Side-chain edits in a minibinder against an Aquabacterium DUF3297 protein

The target is a DUF3297 domain-containing protein from Aquabacterium, and the sequence used here may represent a single domain of it. The binding site consists of a strand near its C-terminus and the neighbouring loops.

Target sequence: MSDNHAERPALPDHLAVDPRSPHHDRTVLAHDIGIRFNDKERHDVEEYCISEGWVKVAAGKTVDRKGRPLLIKLKGKVEVFYR

Starting minibinder, 69 residues: GIIRVVIAGVEGPFPMESLYTRRDYNNYSQVLSVMEREILKTGSAKEVREFRRFKSSLLEYIREAIENQ

The two are predicted to dock like this:
């Protein structure tokens, strides 16, 4: 069995780009990750949860008063993969 | 506080403010437009009308708040 820990860890159920999130994972995010939402690939996903069935996406270039992207949540089927 | 709107599986939080600015208006307008685009992909005609009514009401509320402060 090959050692995947050194190259590409298993993709988590819940992942966030925001480094303040408890779901942030720097090791995973160092890789090129693809996300399909409702069978179509999206490139604007900031956070996903497979088991709960949602993604959070940025609403254009908007930011809150702390400079963090304003996000909307989309409910649906989520699939993730390494490129 | 935050107002959470969920229509057709699309959810957007809208922080409630004691004072609004034109920047707040523009940000909320853009969030609402992005939500509308997503709702149009999967929402029923009723859900689209419901969201558009909410969008108009929220933006009017914020505009009036700015004008009256």
């Amino acid at each position: 069995m090959s050692d995947n820990h050194a190259e590409r860890p298993a993709l988590p159920d819940h992942l966030a780009v925001d480094p303040r999130s408890p779901h942030h994972d720097r090791t995973v995010l160092a890789h090129d990750i693809g996300i399909r939402f409702n069978d179509k690939e999206r490139h604007d996903v900031e956070e996903y949860c497979i088991s709960e069935g949602w993604v959070k996406v940025a609403a254009g270039k908007t930011v809150d008063r702390k400079g963090r992207p304003l996000l909307i949540k989309l409910k649906g089927k989520v699939e993730v993969f390494y490129r | 506080g935050i107002i959470r709107v969920v229509i057709a599986g699309v959810e957007g939080p809208f922080p409630m403010e004691s004072l609004y600015t034109r920047r707040d208006y523009n940000n909320y307008s853009q969030v609402l437009s992005v939500m509308e685009r997503e709702i149009l992909k999967t929402g029923s005609a009723k859900e689209v009308r419901e969201f558009r009514r909410f969008k108009s009401s929220l933006l009017e509320y914020i505009r009036e708040a700015i004008e009256n402060q």

All structures and effects on binding described here are predicted by computation, and none has been measured.

In the starting design, a binder loop runs along the target strand. Its G9 and E11 form backbone hydrogen bonds with target K75 and K73, while V10 rests against target L74. The binder's first helix lays V31, V34 and M35 over a nonpolar patch made of target A59, L70 and I72. Binder E17 and D24 form salt bridges with target R65, and binder E38 forms one with target R42. Each round edits the reference, meaning the best design so far, and is compared with it. Edits always name binder residues.

Round 1 introduces P15D/Q30E, and the modelled interaction gets stronger. Loop position 15 has no lasting contact with the target as either proline or aspartate. On the first helix, E30 lies against target T62 as the glutamine did, and elsewhere binder P13 gains contact with target L70 and L71. Added negative charge may suit a site rich in lysine and arginine, or losing a proline may let the loop settle differently, but neither edit can be credited separately. Both are carried forward in the new reference.

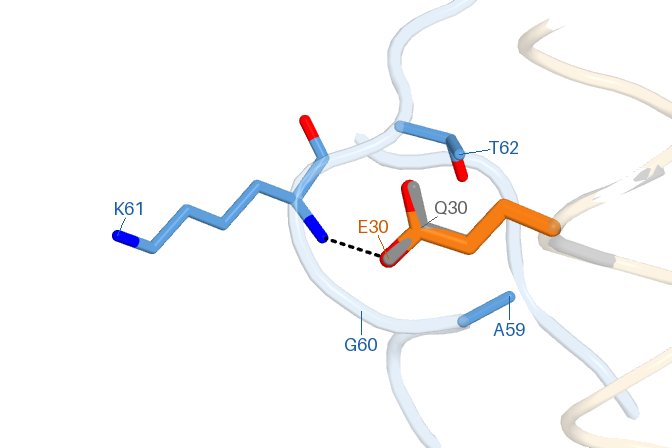
Q30E beside target A59, G60, K61 and T62, with the old side chain in gray, the new one in orange and target residues in blue. In every panel, a dashed line is a polar contact in that particular model; the text follows the consensus of the predictions, so the two can differ.

Round 2 tests E11K, which makes the modelled interaction much weaker. In the reference, this loop glutamate lies against target K73 and shares a backbone hydrogen bond with it. The variant cannot be placed reliably on the target, so its contacts are unknown. Replacing a negative charge with a positive one beside a lysine is a plausible cause.

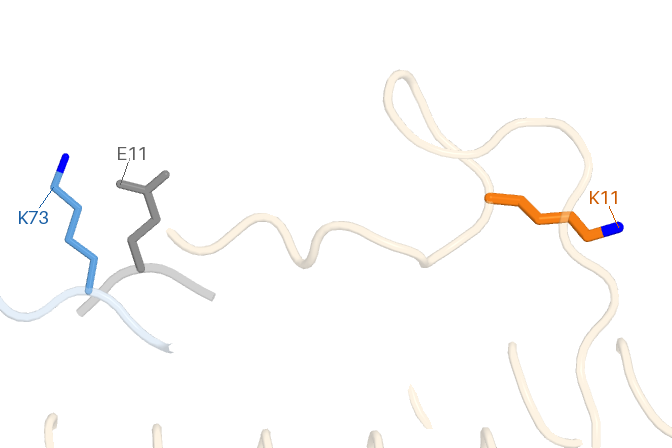
E11K near target K73, with the variant laid onto the reference pose.

With E11Y/R23L in round 3, the modelled interaction weakens sharply. The pair removes the acid beside target K73 and a helix arginine that only grazes target V63, and no dependable binding geometry emerges. The result is consistent with a need for E11, although R23L may also contribute.

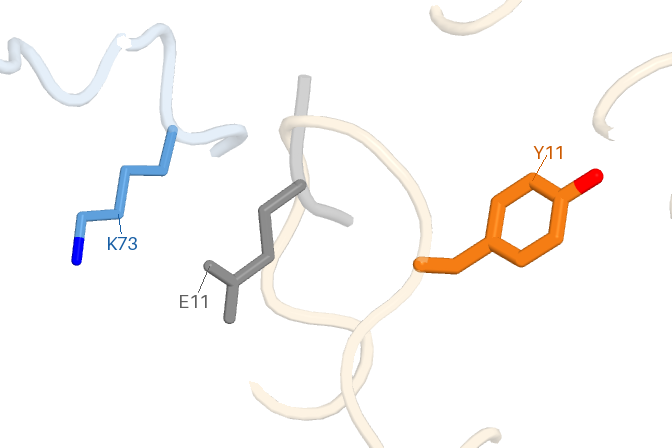
E11Y and target K73, with the variant superimposed on the reference pose.

V31S, in round 4, leaves the modelled interaction far weaker. The helix valine sits against target A59, T62 and L70, whereas the serine variant has no well-defined position on the target. Serine is smaller and polar, so it probably covers this largely nonpolar patch poorly.

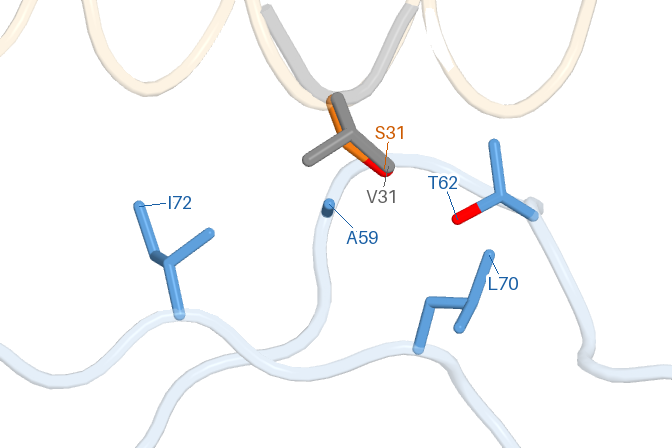
V31S laid onto the reference pose among target A59, T62, L70 and I72.

Round 5 combines G12L/E30K, and the modelled interaction loses much of its strength. Loop residue G12 only brushes target L71 in the reference, and E30 contacts target T62. The variant's placement is uncertain. Leucine could restrict a loop that relies on glycine's flexibility, and lysine reverses a charge near target K61, but these effects cannot be separated.

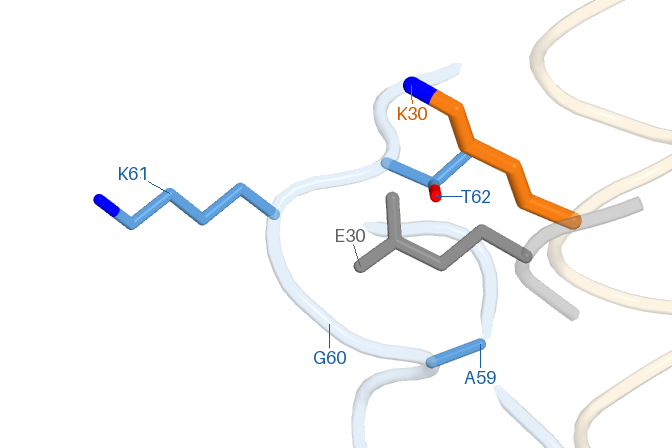
E30K beside target A59, G60, K61 and T62.

In round 6, E38K greatly weakens the modelled interaction. The helix glutamate forms a salt bridge with target R42 and leans on target L74, and with lysine no reliable complex is predicted. Binder K41 is already close to target R42, so the edit probably turns a favorable charge pair into a cluster of positive charges.

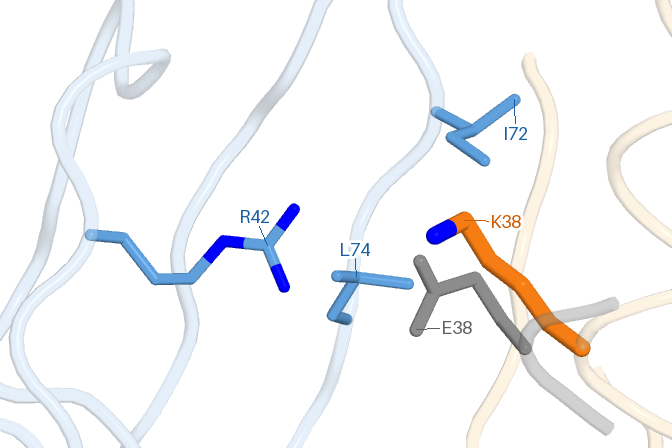
E38K with target R42, I72 and L74.

Round 7 makes the single edit R23F, and the modelled interaction is much weaker. The arginine's marginal contact with target V63 gives way to a phenylalanine with no persistent partner. Binder E30 gains contact with target G60 and a hydrogen bond to target T62, but binder P13 leaves target L70 and L71, and binder E17 leaves target R65. The arginine may support the interface indirectly, though its own contact does not explain so large an effect.

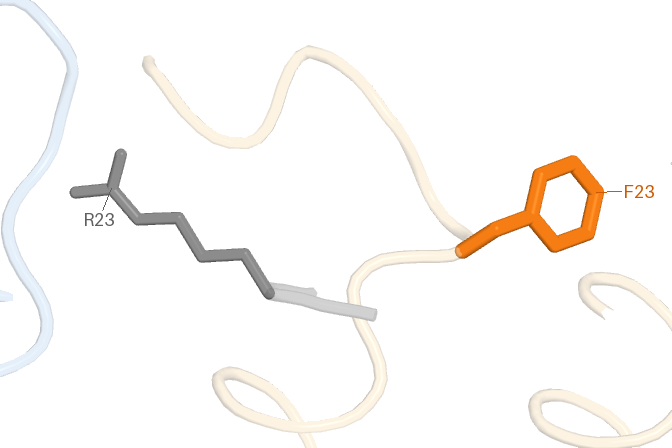
R23F with the earlier binder laid onto the new pose and no target residue close enough to be drawn.

A far weaker modelled interaction follows V10W/P13W in round 8. In the reference, V10 meets target L74 and P13 meets target L70 and L71, while the variant yields no trustworthy arrangement. The bulky tryptophans may keep the loop from lying along the strand, and either or both could be responsible.

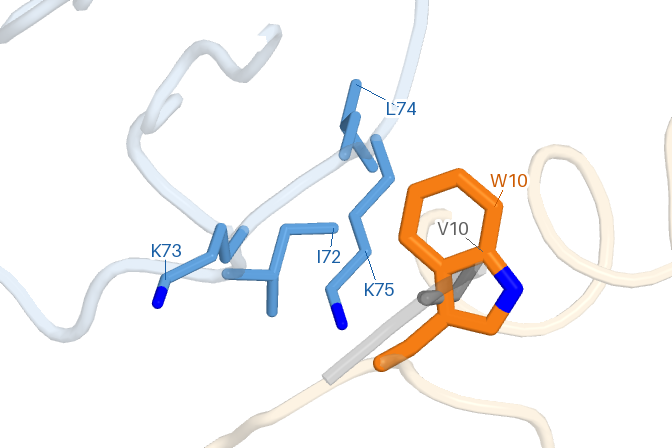
V10W beside target I72, K73, L74 and K75.

Round 9 tests V10Y alone, and the modelled interaction again becomes far weaker. Where valine fits against target L74, tyrosine leaves the binder without a credible placement. An aromatic ring at position 10 is therefore enough to cause a large predicted loss, possibly because space beside the paired backbones is limited.

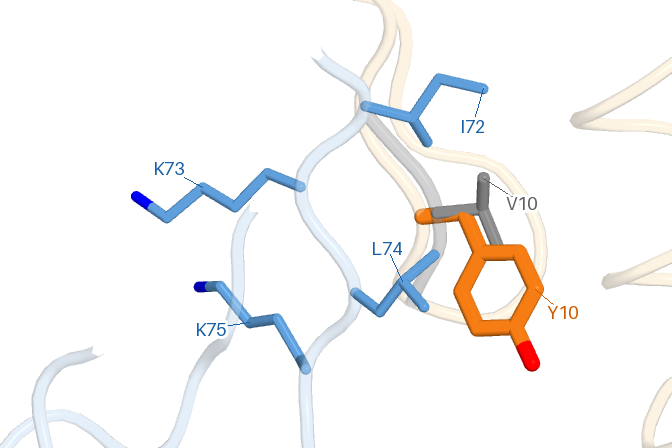
V10Y beside target I72, K73, L74 and K75.

V10M in round 10 also weakens the modelled interaction by a wide margin. Methionine loses the contact with target L74 and finds no stable replacement. The binder shifts, and its E11, P13 and E17 no longer rest against target K73, L71 and R65, respectively. Taken with the aromatic variants, this suggests that hydrophobicity is insufficient at position 10 and that valine's compact, beta-branched shape matters.

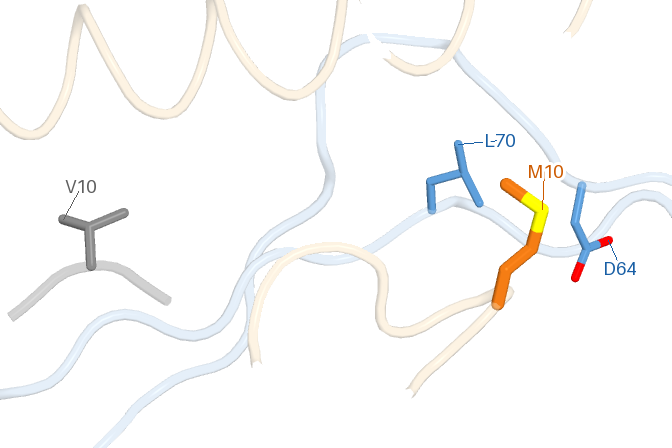
V10M with target D64 and L70, the earlier binder laid onto the new pose.

Round 11 introduces V31R, and the modelled interaction gets much weaker. Arginine still reaches target L70 but gives up the valine's contacts with target A59 and T62, while binder P13 separates from target L71. Since a small polar residue and a long charged one both fare poorly, the patch appears to favor a compact nonpolar side chain.

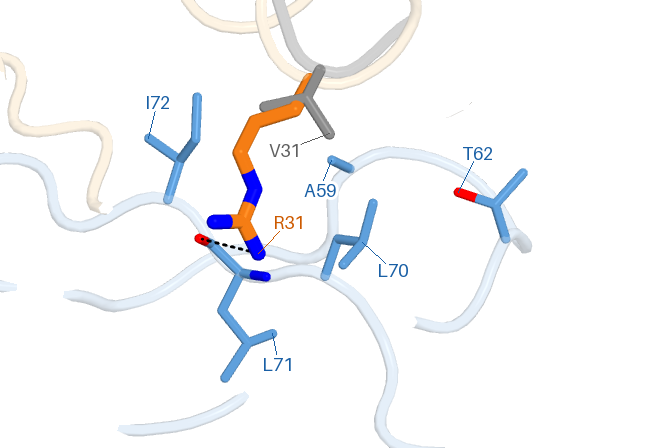
V31R among target A59, T62, L70, L71 and I72.

In round 12, G9W produces a much weaker modelled interaction. The glycine's backbone hydrogen bonds to that of target K75, and the tryptophan variant cannot be positioned with confidence. Glycine permits backbone angles and close approaches that are difficult for other residues, which this part of the loop may require.

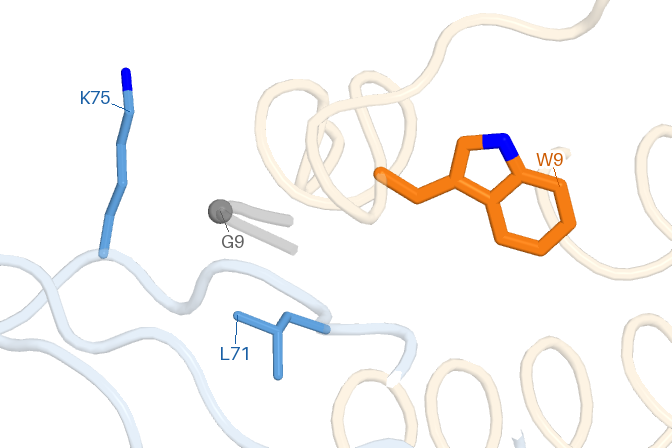
G9W laid onto the reference pose, with target L71 and K75.

Round 13 tests Y20L, and the modelled interaction strengthens. Tyrosine and leucine at this loop position both make only glancing contact with target R65, so the contacts do not explain the gain. One possibility is that the smaller side chain better suits the segment between binder L19 and D24, both of which engage that arginine. Y20L joins P15D/Q30E in the reference.

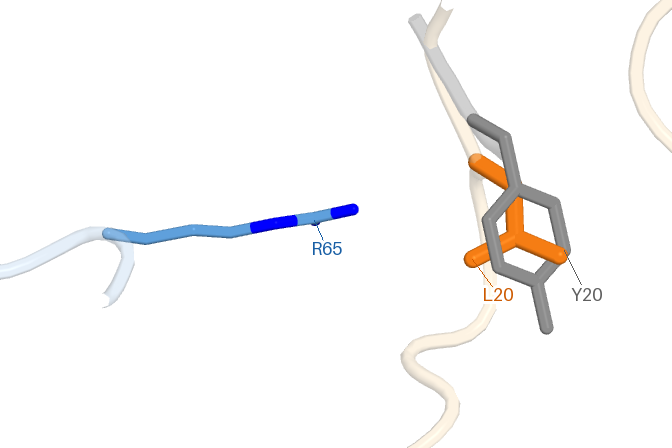
Y20L near target R65.

With E17R/E38L in round 14, the modelled interaction becomes far weaker. In the reference, loop residue E17 lies against target R65, and E38 pairs with target R42 while touching target L74. The variant has no dependable placement. Both edits remove an acid beside a target arginine, and although leucine could in principle keep a nonpolar contact, it cannot form the salt bridge. The share due to each edit is unknown.

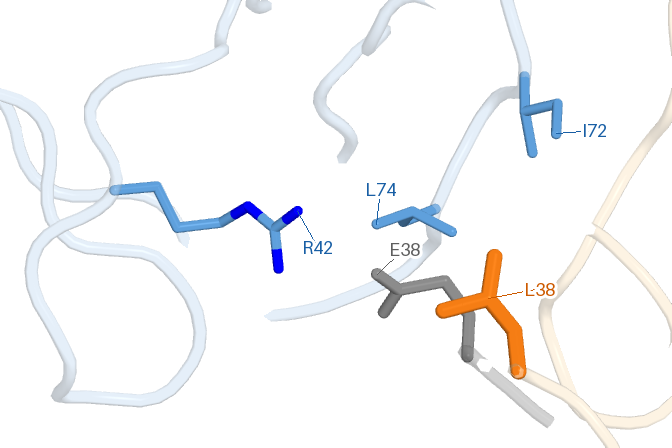
E38L with target R42, I72 and L74.

Round 15 repeats E11K on the updated reference, and the modelled interaction once more weakens sharply. The reference still holds E11 against target K73, and the lysine variant again lacks a reliable binding geometry. The presence of L20 evidently does not offset the charge reversal.

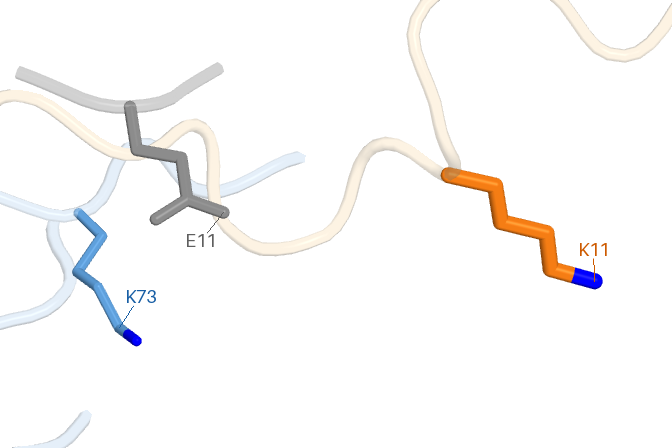
E11K near target K73, with the variant laid onto the reference pose.

E11M, in round 16, makes the modelled interaction much weaker as well. Methionine is neutral and could in principle lie along target K73 as glutamate does, yet the complex is poorly defined. Repulsion alone therefore cannot account for the results at position 11. Lysine, tyrosine and methionine all lack the negative charge, which suggests that it matters even though no salt bridge is seen there.

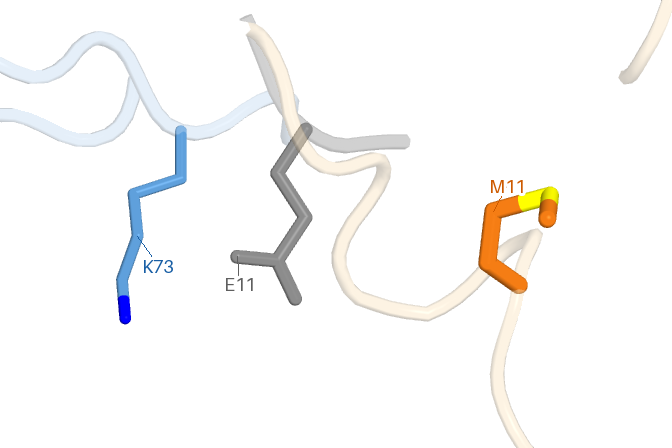
E11M and target K73, with the variant superimposed on the reference pose.

Round 17 combines E38A/K41S and gives a far weaker modelled interaction. Alanine loses the salt bridge with target R42 and keeps only a faint contact with target L74. Serine removes the positive charge near that arginine but makes no lasting contact, and binder E11 no longer rests against target K73. Any relief of repulsion seems too small to compensate for losing E38, in line with the other variants that lack this acid.

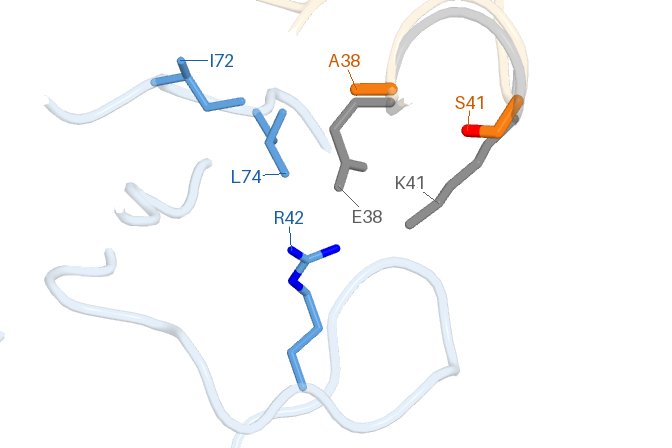
E38A/K41S with target R42, I72 and L74.

In round 18, P13S/E17D leaves the modelled interaction essentially unchanged. Serine gives up the proline's contacts with target L70 and L71, and the shorter aspartate has no steady contact with target R65. Binder N27 gains contact with target L70, while binder V31 loses target T62. The P13 and E17 contacts thus appear dispensable or replaceable, so their loss may not be what drives the results for R23F and V10M. These edits are not carried forward.

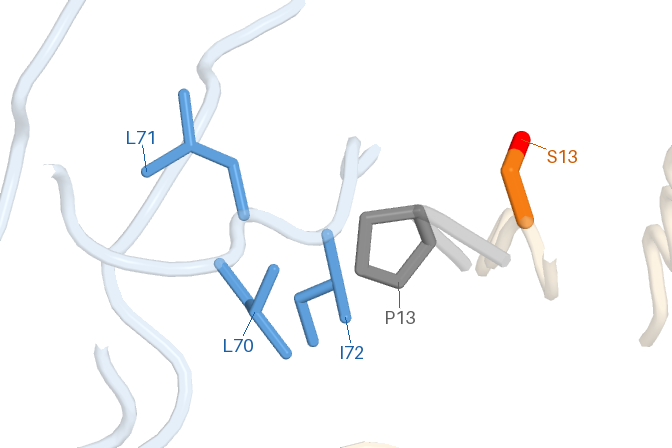
P13S beside target L70, L71 and I72.

The best design overall is the reference from round 13, which carries P15D/Y20L/Q30E. Its modelled interaction is far stronger than that of the starting design, and its interface is predicted with confidence.

Final sequence: GIIRVVIAGVEGPFDMESLLTRRDYNNYSEVLSVMEREILKTGSAKEVREFRRFKSSLLEYIREAIENQ

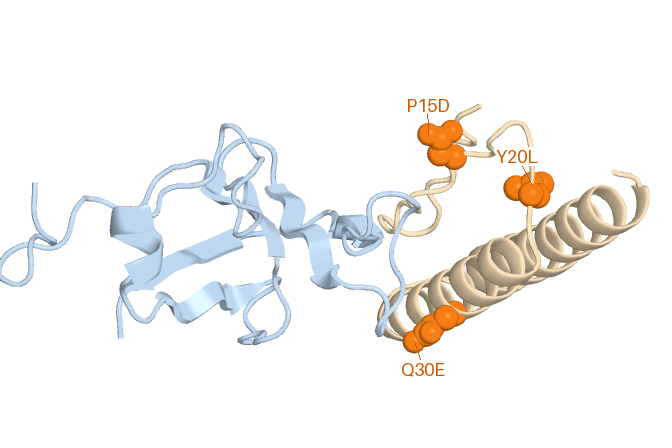
The whole final complex, with the target in pale blue, the binder in pale orange and the side chains of P15D/Y20L/Q30E as orange spheres.

Against this target, the predictions favor a binder that pairs with the strand, covers the nonpolar patch and places acids beside the basic residues. Along target K73 to K75, this means glycine at binder position 9, a compact valine at 10 and glutamate at 11. On the helix, it means valine at 31 against target A59, T62 and L70, and glutamate at 38 opposite target R42. Binder L19 and D24 at target R65, N27 at target T62 and V63, V34 at target A59 and M35 at target I72 also form part of the interface, although no edit tests them.

Around this core, the predictions favor leucine at binder position 20 and the acidic pair D15 and E30, and they tolerate S13 together with D17. They disfavor larger side chains at 9 and 10, polar or charged ones at 31, phenylalanine in place of R23, and removal of the negative charge at 11 or 38.